Q: A phenylalanine on one helix of the target, the ribosomal silencing factor RsfS, sits among the loops of a nanobody binder. Both chains are numbered sequentially, with no antibody scheme.

Target: MESLEIAKIAAQTAHEVKADDVLILDVRDMTTVCDYFVIASAPTRIQTKDIARKMEQALEIEGVAKSRIQGRDEASWILLDYGMVVLHVFLTQEREFYDLEGRWSDAEIIFDSNTLSV

Starting nanobody: QVQLVESGGGLVQAGGSLRLSCAASGRTISTDIVAWFRQAPGKEREFVAAVSDNGNTLYADSVKGRFTISRDNAKNTVFLQMNSLKPEDTAVYYCAAMSGVVGAETPSNYDYWGQGTQVTVSS

Predicted starting complex, target first:
């Protein structure tokens, strides 16, 4: 499965489970480490855990290999490393503090849940 | 030789205000995450507030809306404005700095620590 398809499935899943401010950033022109970041947030640690679990389940159904996971127990910043796609699920204030999308502001936005039509 | 020196602590009535300063020497902290932690007698050191190298801020729930962290890079100094103080805010307040990019709430990630300043809030 292509890396963009992995990113789109993860982002759509996050949006469907009511994650806040879901983005896909195209970082291919800025780094060789990966192709895409998927960024989402939620106001509670229970919600961040649930979003991360739902993303994992959706990708597993599609036959995508398991990720490497960091930060699951604290659930303030959960990182799911699928190699060429990295998923970031933040507690809202942590997202604002670390400002990952601001630090990668030159990246093209492929998906933005706030600009989806009704 | 890196030093962080806290000042501005003292005794204050509940509802009052204090402004803490953390002056750094031997290192430019403008690219660091700088944080305040506090420790009350018999308790573990707890996170209070952090400011990132870009000026973004993070607060513990117990101090949100009452405390404001800020930095003045020209003075190599970080401040903590503490308003609406409560007796439960009584603690030794520590300034800390790290060059890392994550883990701002975790004391073990911080490379440099001040000696602390006492804040006492009487009822």
């Amino acid at each position: 499965m292509e890396s963009l398809e992995i990113a789109k499935i993860a982002a759509q899943t996050a949006h469907e489970v009511k994650a806040d401010d879901v983005l896909i950033l195209d970082v291919r022109d800025m780094t060789t480490v990966c192709d895409y970041f998927v960024i989402a947030s939620a106001p509670t640690r229970i919600q961040t855990k649930d979003i991360a679990r739902k993303m994992e389940q959706a990708l597993e159904i599609e036959g995508v290999a398991k990720s490497r996971i960091q930060g699951r127990d604290e659930a303030s910043w959960i990182l799911l490393d699928y190699g060429m796609v990295v998923l970031h699920v933040f507690l809202t204030q942590e997202r604002e503090f670390y400002d990952l999308e601001g630090r990668w502001s030159d990246a093209e936005i492929i998906f933005d849940s706030n600009t989806l039509s009704v | 030789q890196v030093q962080l020196v806290e000042s501005g602590g003292g005794l204050v009535q509940a509802g009052g205000s204090l402004r803490l300063s953390c002056a750094a020497s031997g290192r430019t902290i403008s690219t660091d995450i700088v944080a305040w932690f506090r420790q009350a007698p018999g308790k573990e050191r707890e996170f209070v507030a952090a400011v990132s190298d870009n000026g973004n801020t993070l607060y513990a729930d117990s101090v949100k809306g009452r405390f404001t962290i800020s930095r003045d890079n020209a003075k190599n100094t970080v401040f903590l404005q503490m308003n609406s103080l409560k007796p439960e805010d009584t603690a030794v307040y520590y300034c800390a700095a790290m060059s890392g990019v994550v883990g701002a709430e975790t004391p073990s990630n911080y490379d440099y620590w001040g000696q602390g300043t006492q804040v006492t809030v009487s009822s």

How do they meet?

A: Every structure and binding change here is computed, and none is confirmed by measurement. That phenylalanine, Phe97, lies against the binder's Ile33, Ala50, Ser52, Asn56, Leu58 and Ala104. The binder's Asp53 forms a salt bridge with target Arg103, and its framework Lys64 hydrogen-bonds to target Gln93. CDR3 runs past target Trp77, Tyr98 and Glu94. Each step mutates the parent sequence, the best binder so far.

Q: Is predicted binding preserved in the Asn56Gln variant?

A: No, it's predicted to fall. In CDR2, Asn56 rests on target Phe97 and hydrogen-bonds to the backbone of Glu96 and Phe97. Glutamine carries the same amide one carbon farther out and may overshoot, but the variant has no reliable pose to show this.

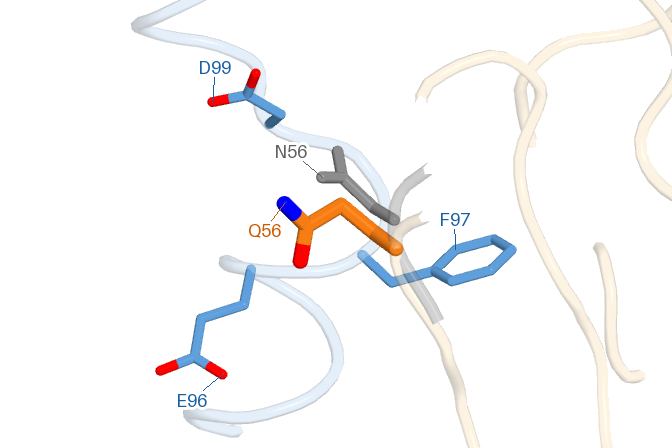
Asn56Gln near target Glu96, Phe97 and Asp99, with the old side chain gray, the new one orange and target residues blue. Throughout, dashed lines are the polar contacts of just the one model drawn; the discussion ignores those that don't recur across predictions.

Q: Does Asn56Val + Val102Met bind more tightly than the parent sequence?

A: No; modelled binding is weaker. Valine cannot make Asn56's side-chain hydrogen bonds, and in CDR3 a long, flexible methionine replaces the valine lying on target Trp77. The resulting pose is uncertain, and either mutation could be responsible.

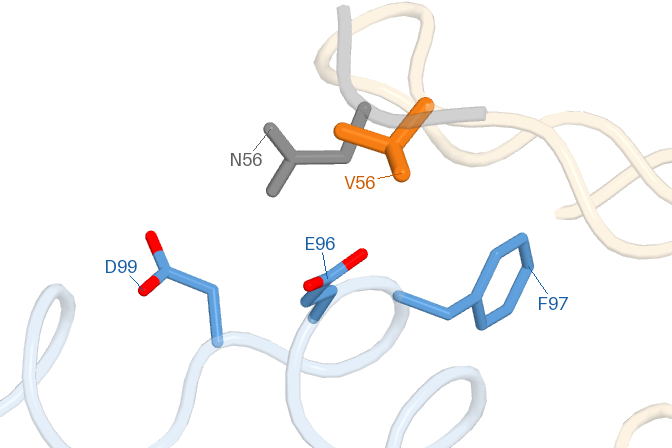
Asn56Val near target Glu96, Phe97 and Asp99.

Q: Is binding lower or higher after Val102Ile?

A: Neither; it's predicted to be essentially the same. Isoleucine leans on target Trp77 as valine does, and its extra carbon apparently adds little. The starting nanobody remains the parent sequence.

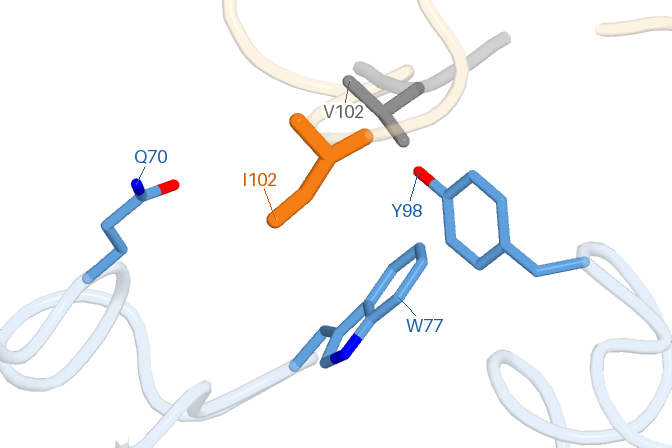
Val102Ile near target Gln70, Trp77 and Tyr98.

Q: Is Gly103Asn likely to make the binder stickier?

A: Yes, it's predicted to be stickier, and the mutation is kept. Glycine's backbone hydrogen bond to target Tyr98 disappears, but the new side chain lies against Trp77. The binder's Val102 lets go of that ring, while its Val101 gains contact with Tyr98. The benefit may come from this resettling of CDR3.

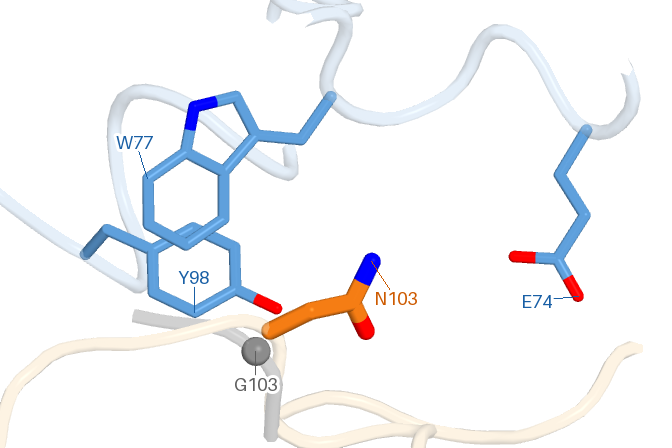
Gly103Asn near target Glu74, Trp77 and Tyr98, with the old binder superimposed on the new pose.

Q: Tell me whether Thr57Ser + Leu58Ser gains or loses affinity.

A: It loses predicted affinity. In CDR2, Thr57 only grazes target Phe97, whereas Leu58 covers Phe97 and Glu94. Small, polar serine plausibly leaves the ring exposed, though the two mutations are not separated and no trustworthy pose emerges.

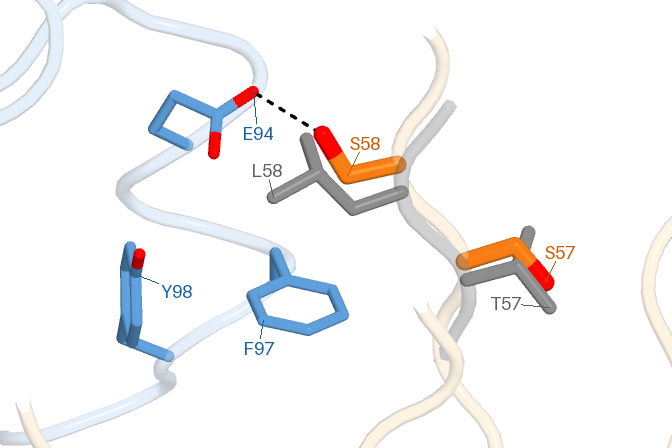
Thr57Ser + Leu58Ser near target Glu94, Phe97 and Tyr98.

Q: Is binding preserved with Val101Ile?

A: Preserved and improved, by prediction, so it joins the parent sequence. This CDR3 valine touches target Tyr98, Leu100 and Arg103; isoleucine keeps Tyr98 and Arg103. A larger hydrophobic group could suit the ring and the arginine's carbon chain, but with no new partner, the contacts don't explain the gain.

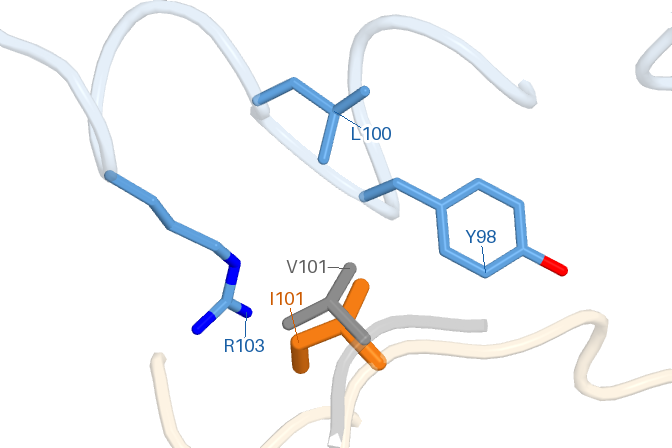
Val101Ile near target Tyr98, Leu100 and Arg103.

Q: Does Val51Phe + Leu58Phe bind more tightly than the parent sequence?

A: No; predicted binding is far weaker. Val51 in CDR2 hardly reaches target Phe97, while Leu58 fits against Gln93, Glu94 and Phe97. Two bulky rings may crowd the interface or distort the loop, but the pose is too uncertain to tell.

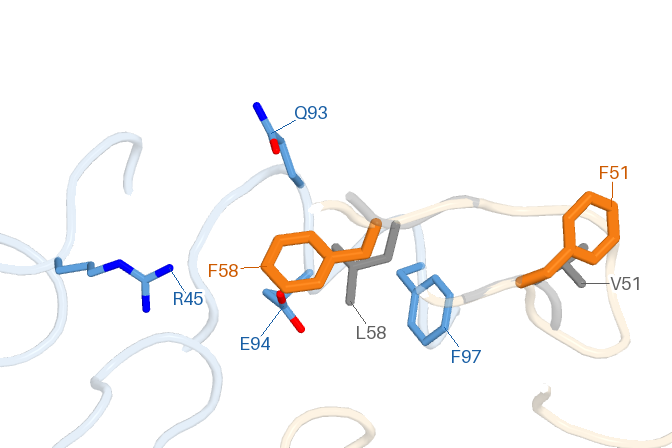
Val51Phe + Leu58Phe near target Arg45, Gln93, Glu94 and Phe97.

Q: Is binding lower or higher after Asn54Leu + Glu105His?

A: Higher in the prediction, and both carry forward. In CDR2, Asn54 only skims target Asp99 and Arg103, whereas leucine settles against Arg103. In CDR3, Glu105 hydrogen-bonds to target Ser76 but sits near the equally negative Glu94. Histidine gives up the Ser76 bond, removes that repulsion and hydrogen-bonds to Glu94. Either mutation, or both, could account for the gain.

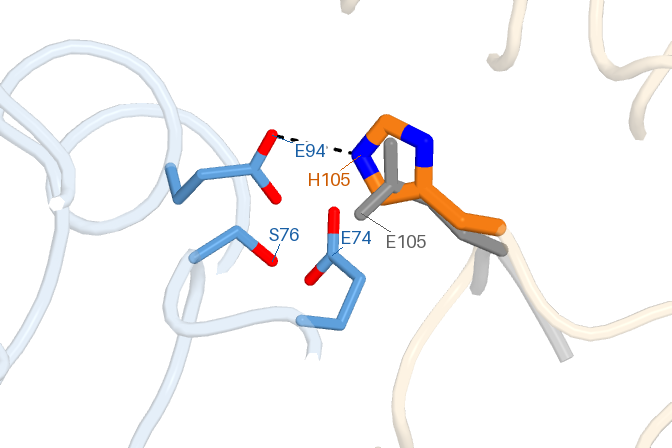
Glu105His near target Glu74, Ser76 and Glu94.

Q: Is Val102Asp + Ala104Val likely to make the binder stickier?

A: Yes, likely stickier by the computation, and both are kept. Position 102 only brushes target Trp77 and Tyr98, before and after. Val104 retains alanine's contact with Phe97 and backbone hydrogen bond to Tyr98, and adds packing against Tyr98. The binder's His105 also reaches target Glu74, while its Ile101 leaves Tyr98. Better filling beside the two rings is a plausible cause, though Val104 is never tried alone.

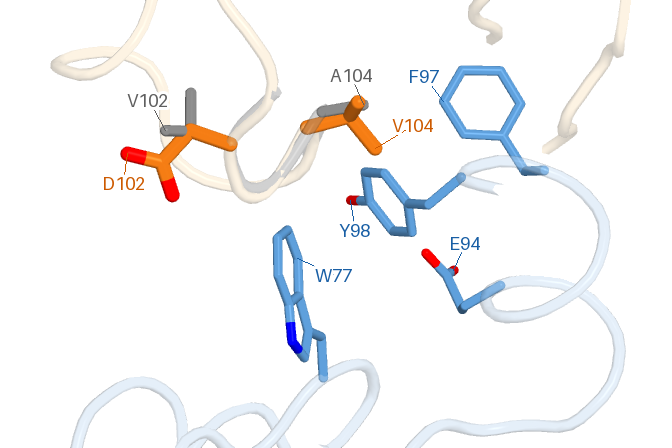
Val102Asp + Ala104Val near target Trp77, Glu94, Phe97 and Tyr98.

Q: Does Ser52Asp + Leu58Ile gain or lose affinity?

A: It loses a great deal of predicted affinity. Both CDR2 residues border target Phe97, and Leu58 also meets Gln93 and Glu94. Aspartate may bury a charge beside the ring, and isoleucine, branching nearer the backbone, may fit poorly. Without a dependable pose, both ideas remain inferences.

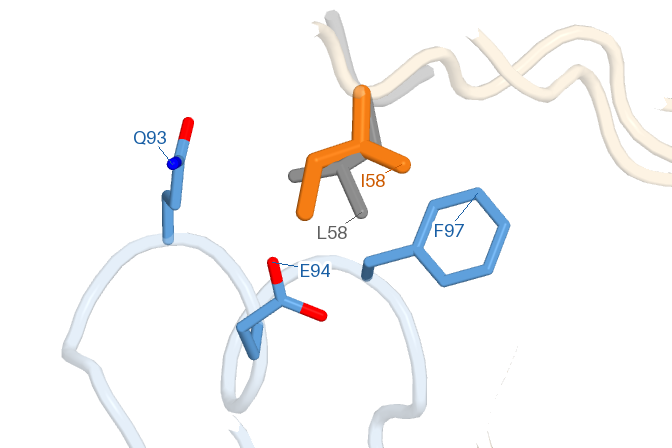
Leu58Ile near target Gln93, Glu94 and Phe97.

Q: Is binding preserved in the Val51Gly + Asn56His variant?

A: No, modelled binding is reduced. Position 51 stays marginal to target Phe97. His56 still lies on that ring, but trades the backbone hydrogen bonds to Glu96 and Phe97 for one to Asp99. That may be a poor exchange, and glycine may also loosen CDR2.

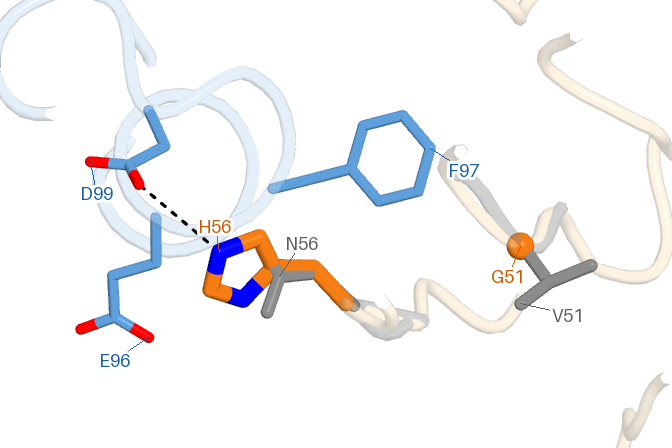
Val51Gly + Asn56His near target Glu96, Phe97 and Asp99.

Q: Does Ile33Val + Asn103Asp bind more tightly than the parent sequence?

A: No; it's expected to bind more weakly. Shortening Ile33 in CDR1 leaves it scarcely touching target Phe97. The binder's Asn103 by now only skirts target Glu74, Ser76, Trp77 and Tyr98, and aspartate is similarly peripheral. Although Ile101 regains target Tyr98, thinner packing on Phe97 or added negative charge near an acidic patch may outweigh that.

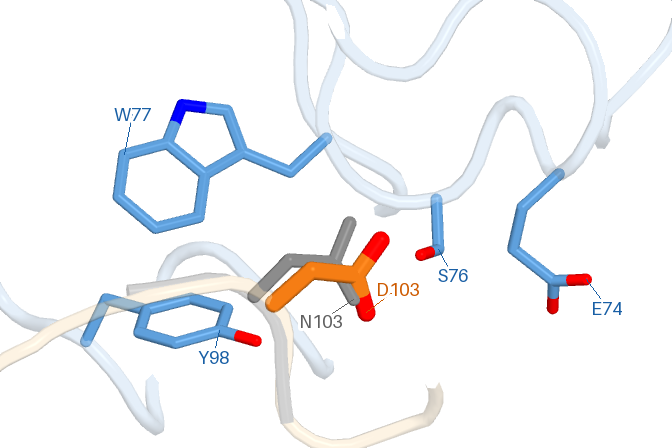
Asn103Asp near target Glu74, Ser76, Trp77 and Tyr98.

Q: Is binding lower or higher after Asn103Tyr + His105Glu?

A: Lower, as predicted for the pair. Tyrosine reaches farther than asparagine, lying against target Gln70 and Trp77 and hydrogen-bonding to the Trp77 backbone. But Glu105 forfeits histidine's packing and hydrogen bond, and puts negative charge beside target Glu74 and Glu94. Repulsion plausibly dominates, leaving tyrosine's own effect unknown.

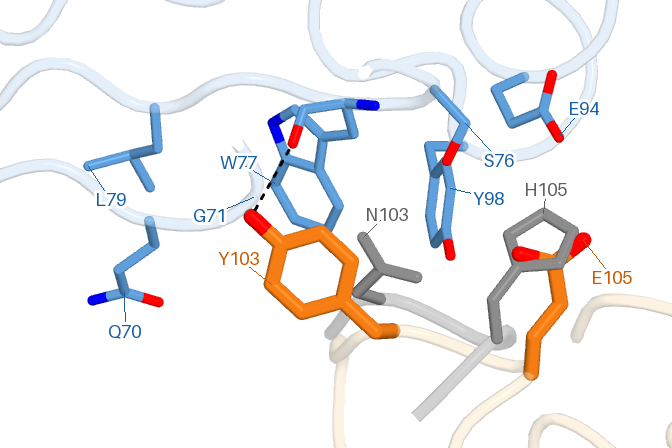
Asn103Tyr + His105Glu near target Gln70, Trp77, Glu94 and Tyr98.

Q: Is Ile101Val likely to make the binder stickier?

A: No, predicted binding is about unchanged, so Ile101 stays. Isoleucine touches target Arg103, and valine touches both Arg103 and Tyr98. Isoleucine's earlier advantage doesn't reappear, perhaps because the neighboring CDR3 residues have since changed.

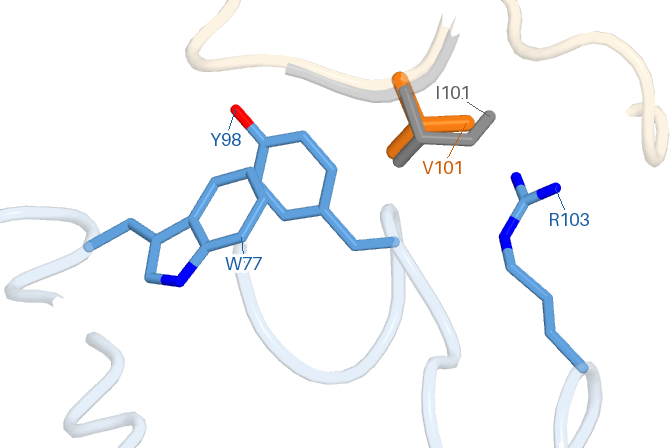
Ile101Val near target Trp77, Tyr98 and Arg103.

Q: Tell me whether Ser52Asn gains or loses affinity.

A: Neither; computed affinity is about the same, and Ser52 stays. Asparagine keeps serine's contact with target Phe97 and adds a hydrogen bond to its backbone. The binder's Ile101 also gains packing on target Tyr98, and its Asp102 a backbone hydrogen bond to it. The contacts don't explain the flat result, though new hydrogen bonds often just replace bonds to water.

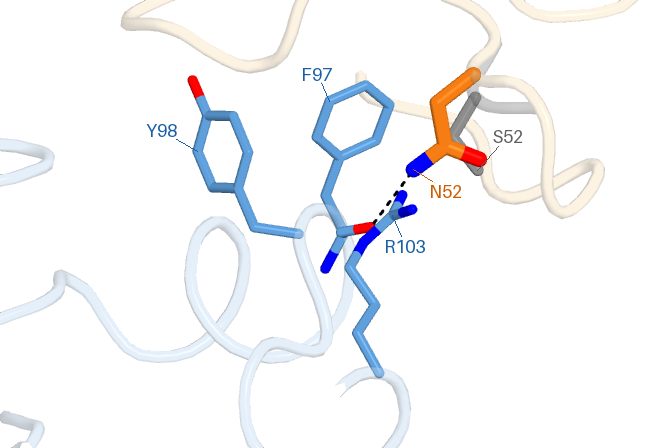
Ser52Asn near target Phe97, Tyr98 and Arg103.

Q: Which design is best overall?

A: The one carrying Asn54Leu + Val101Ile + Val102Asp + Gly103Asn + Ala104Val + Glu105His. It is predicted to bind far better than the start, with a confidently modelled interface.

Final nanobody: QVQLVESGGGLVQAGGSLRLSCAASGRTISTDIVAWFRQAPGKEREFVAAVSDLGNTLYADSVKGRFTISRDNAKNTVFLQMNSLKPEDTAVYYCAAMSGIDNVHTPSNYDYWGQGTQVTVSS

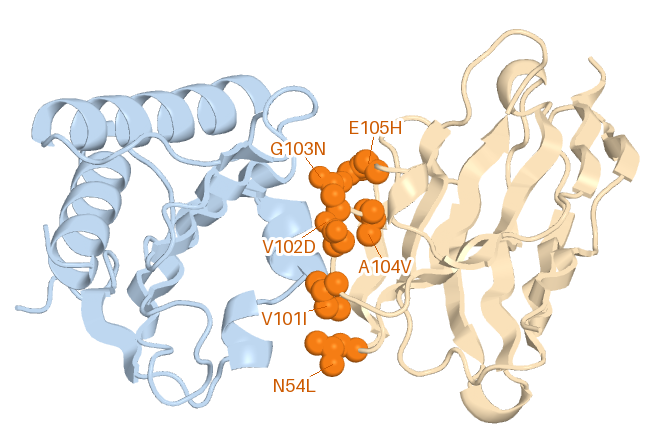
The whole final complex, with the target pale blue, the binder pale orange and side chains that differ from the start as orange spheres.

Q: What does this target want from a binder?

A: The predictions favor a close fit around target Phe97: hydrophobic Ile33, Leu58 and Val104, small Ala50, and a compact, neutral serine or asparagine at 52. They favor Asn56, whose short amide reaches the target's backbone. Every variant replacing Asn56 or Leu58 is predicted to be worse, although only Asn56Gln isolates the effect.

Around that center, the favored design holds target Arg103 with a salt bridge from Asp53 and nonpolar contact from Leu54 and Ile101, where valine also serves. Val104 anchors target Tyr98, Lys64 bonds to Gln93, and His105 offers a hydrogen-bond donor to the acidic patch of Glu74 and Glu94. Binder position 102 is fairly tolerant, and at 103 asparagine is preferred to glycine.

Judging largely from paired mutations, the predictions argue against negative charge at binder positions 52, 103 and 105, bulky rings at 51 and 58, and trimming the side chains that cover Phe97.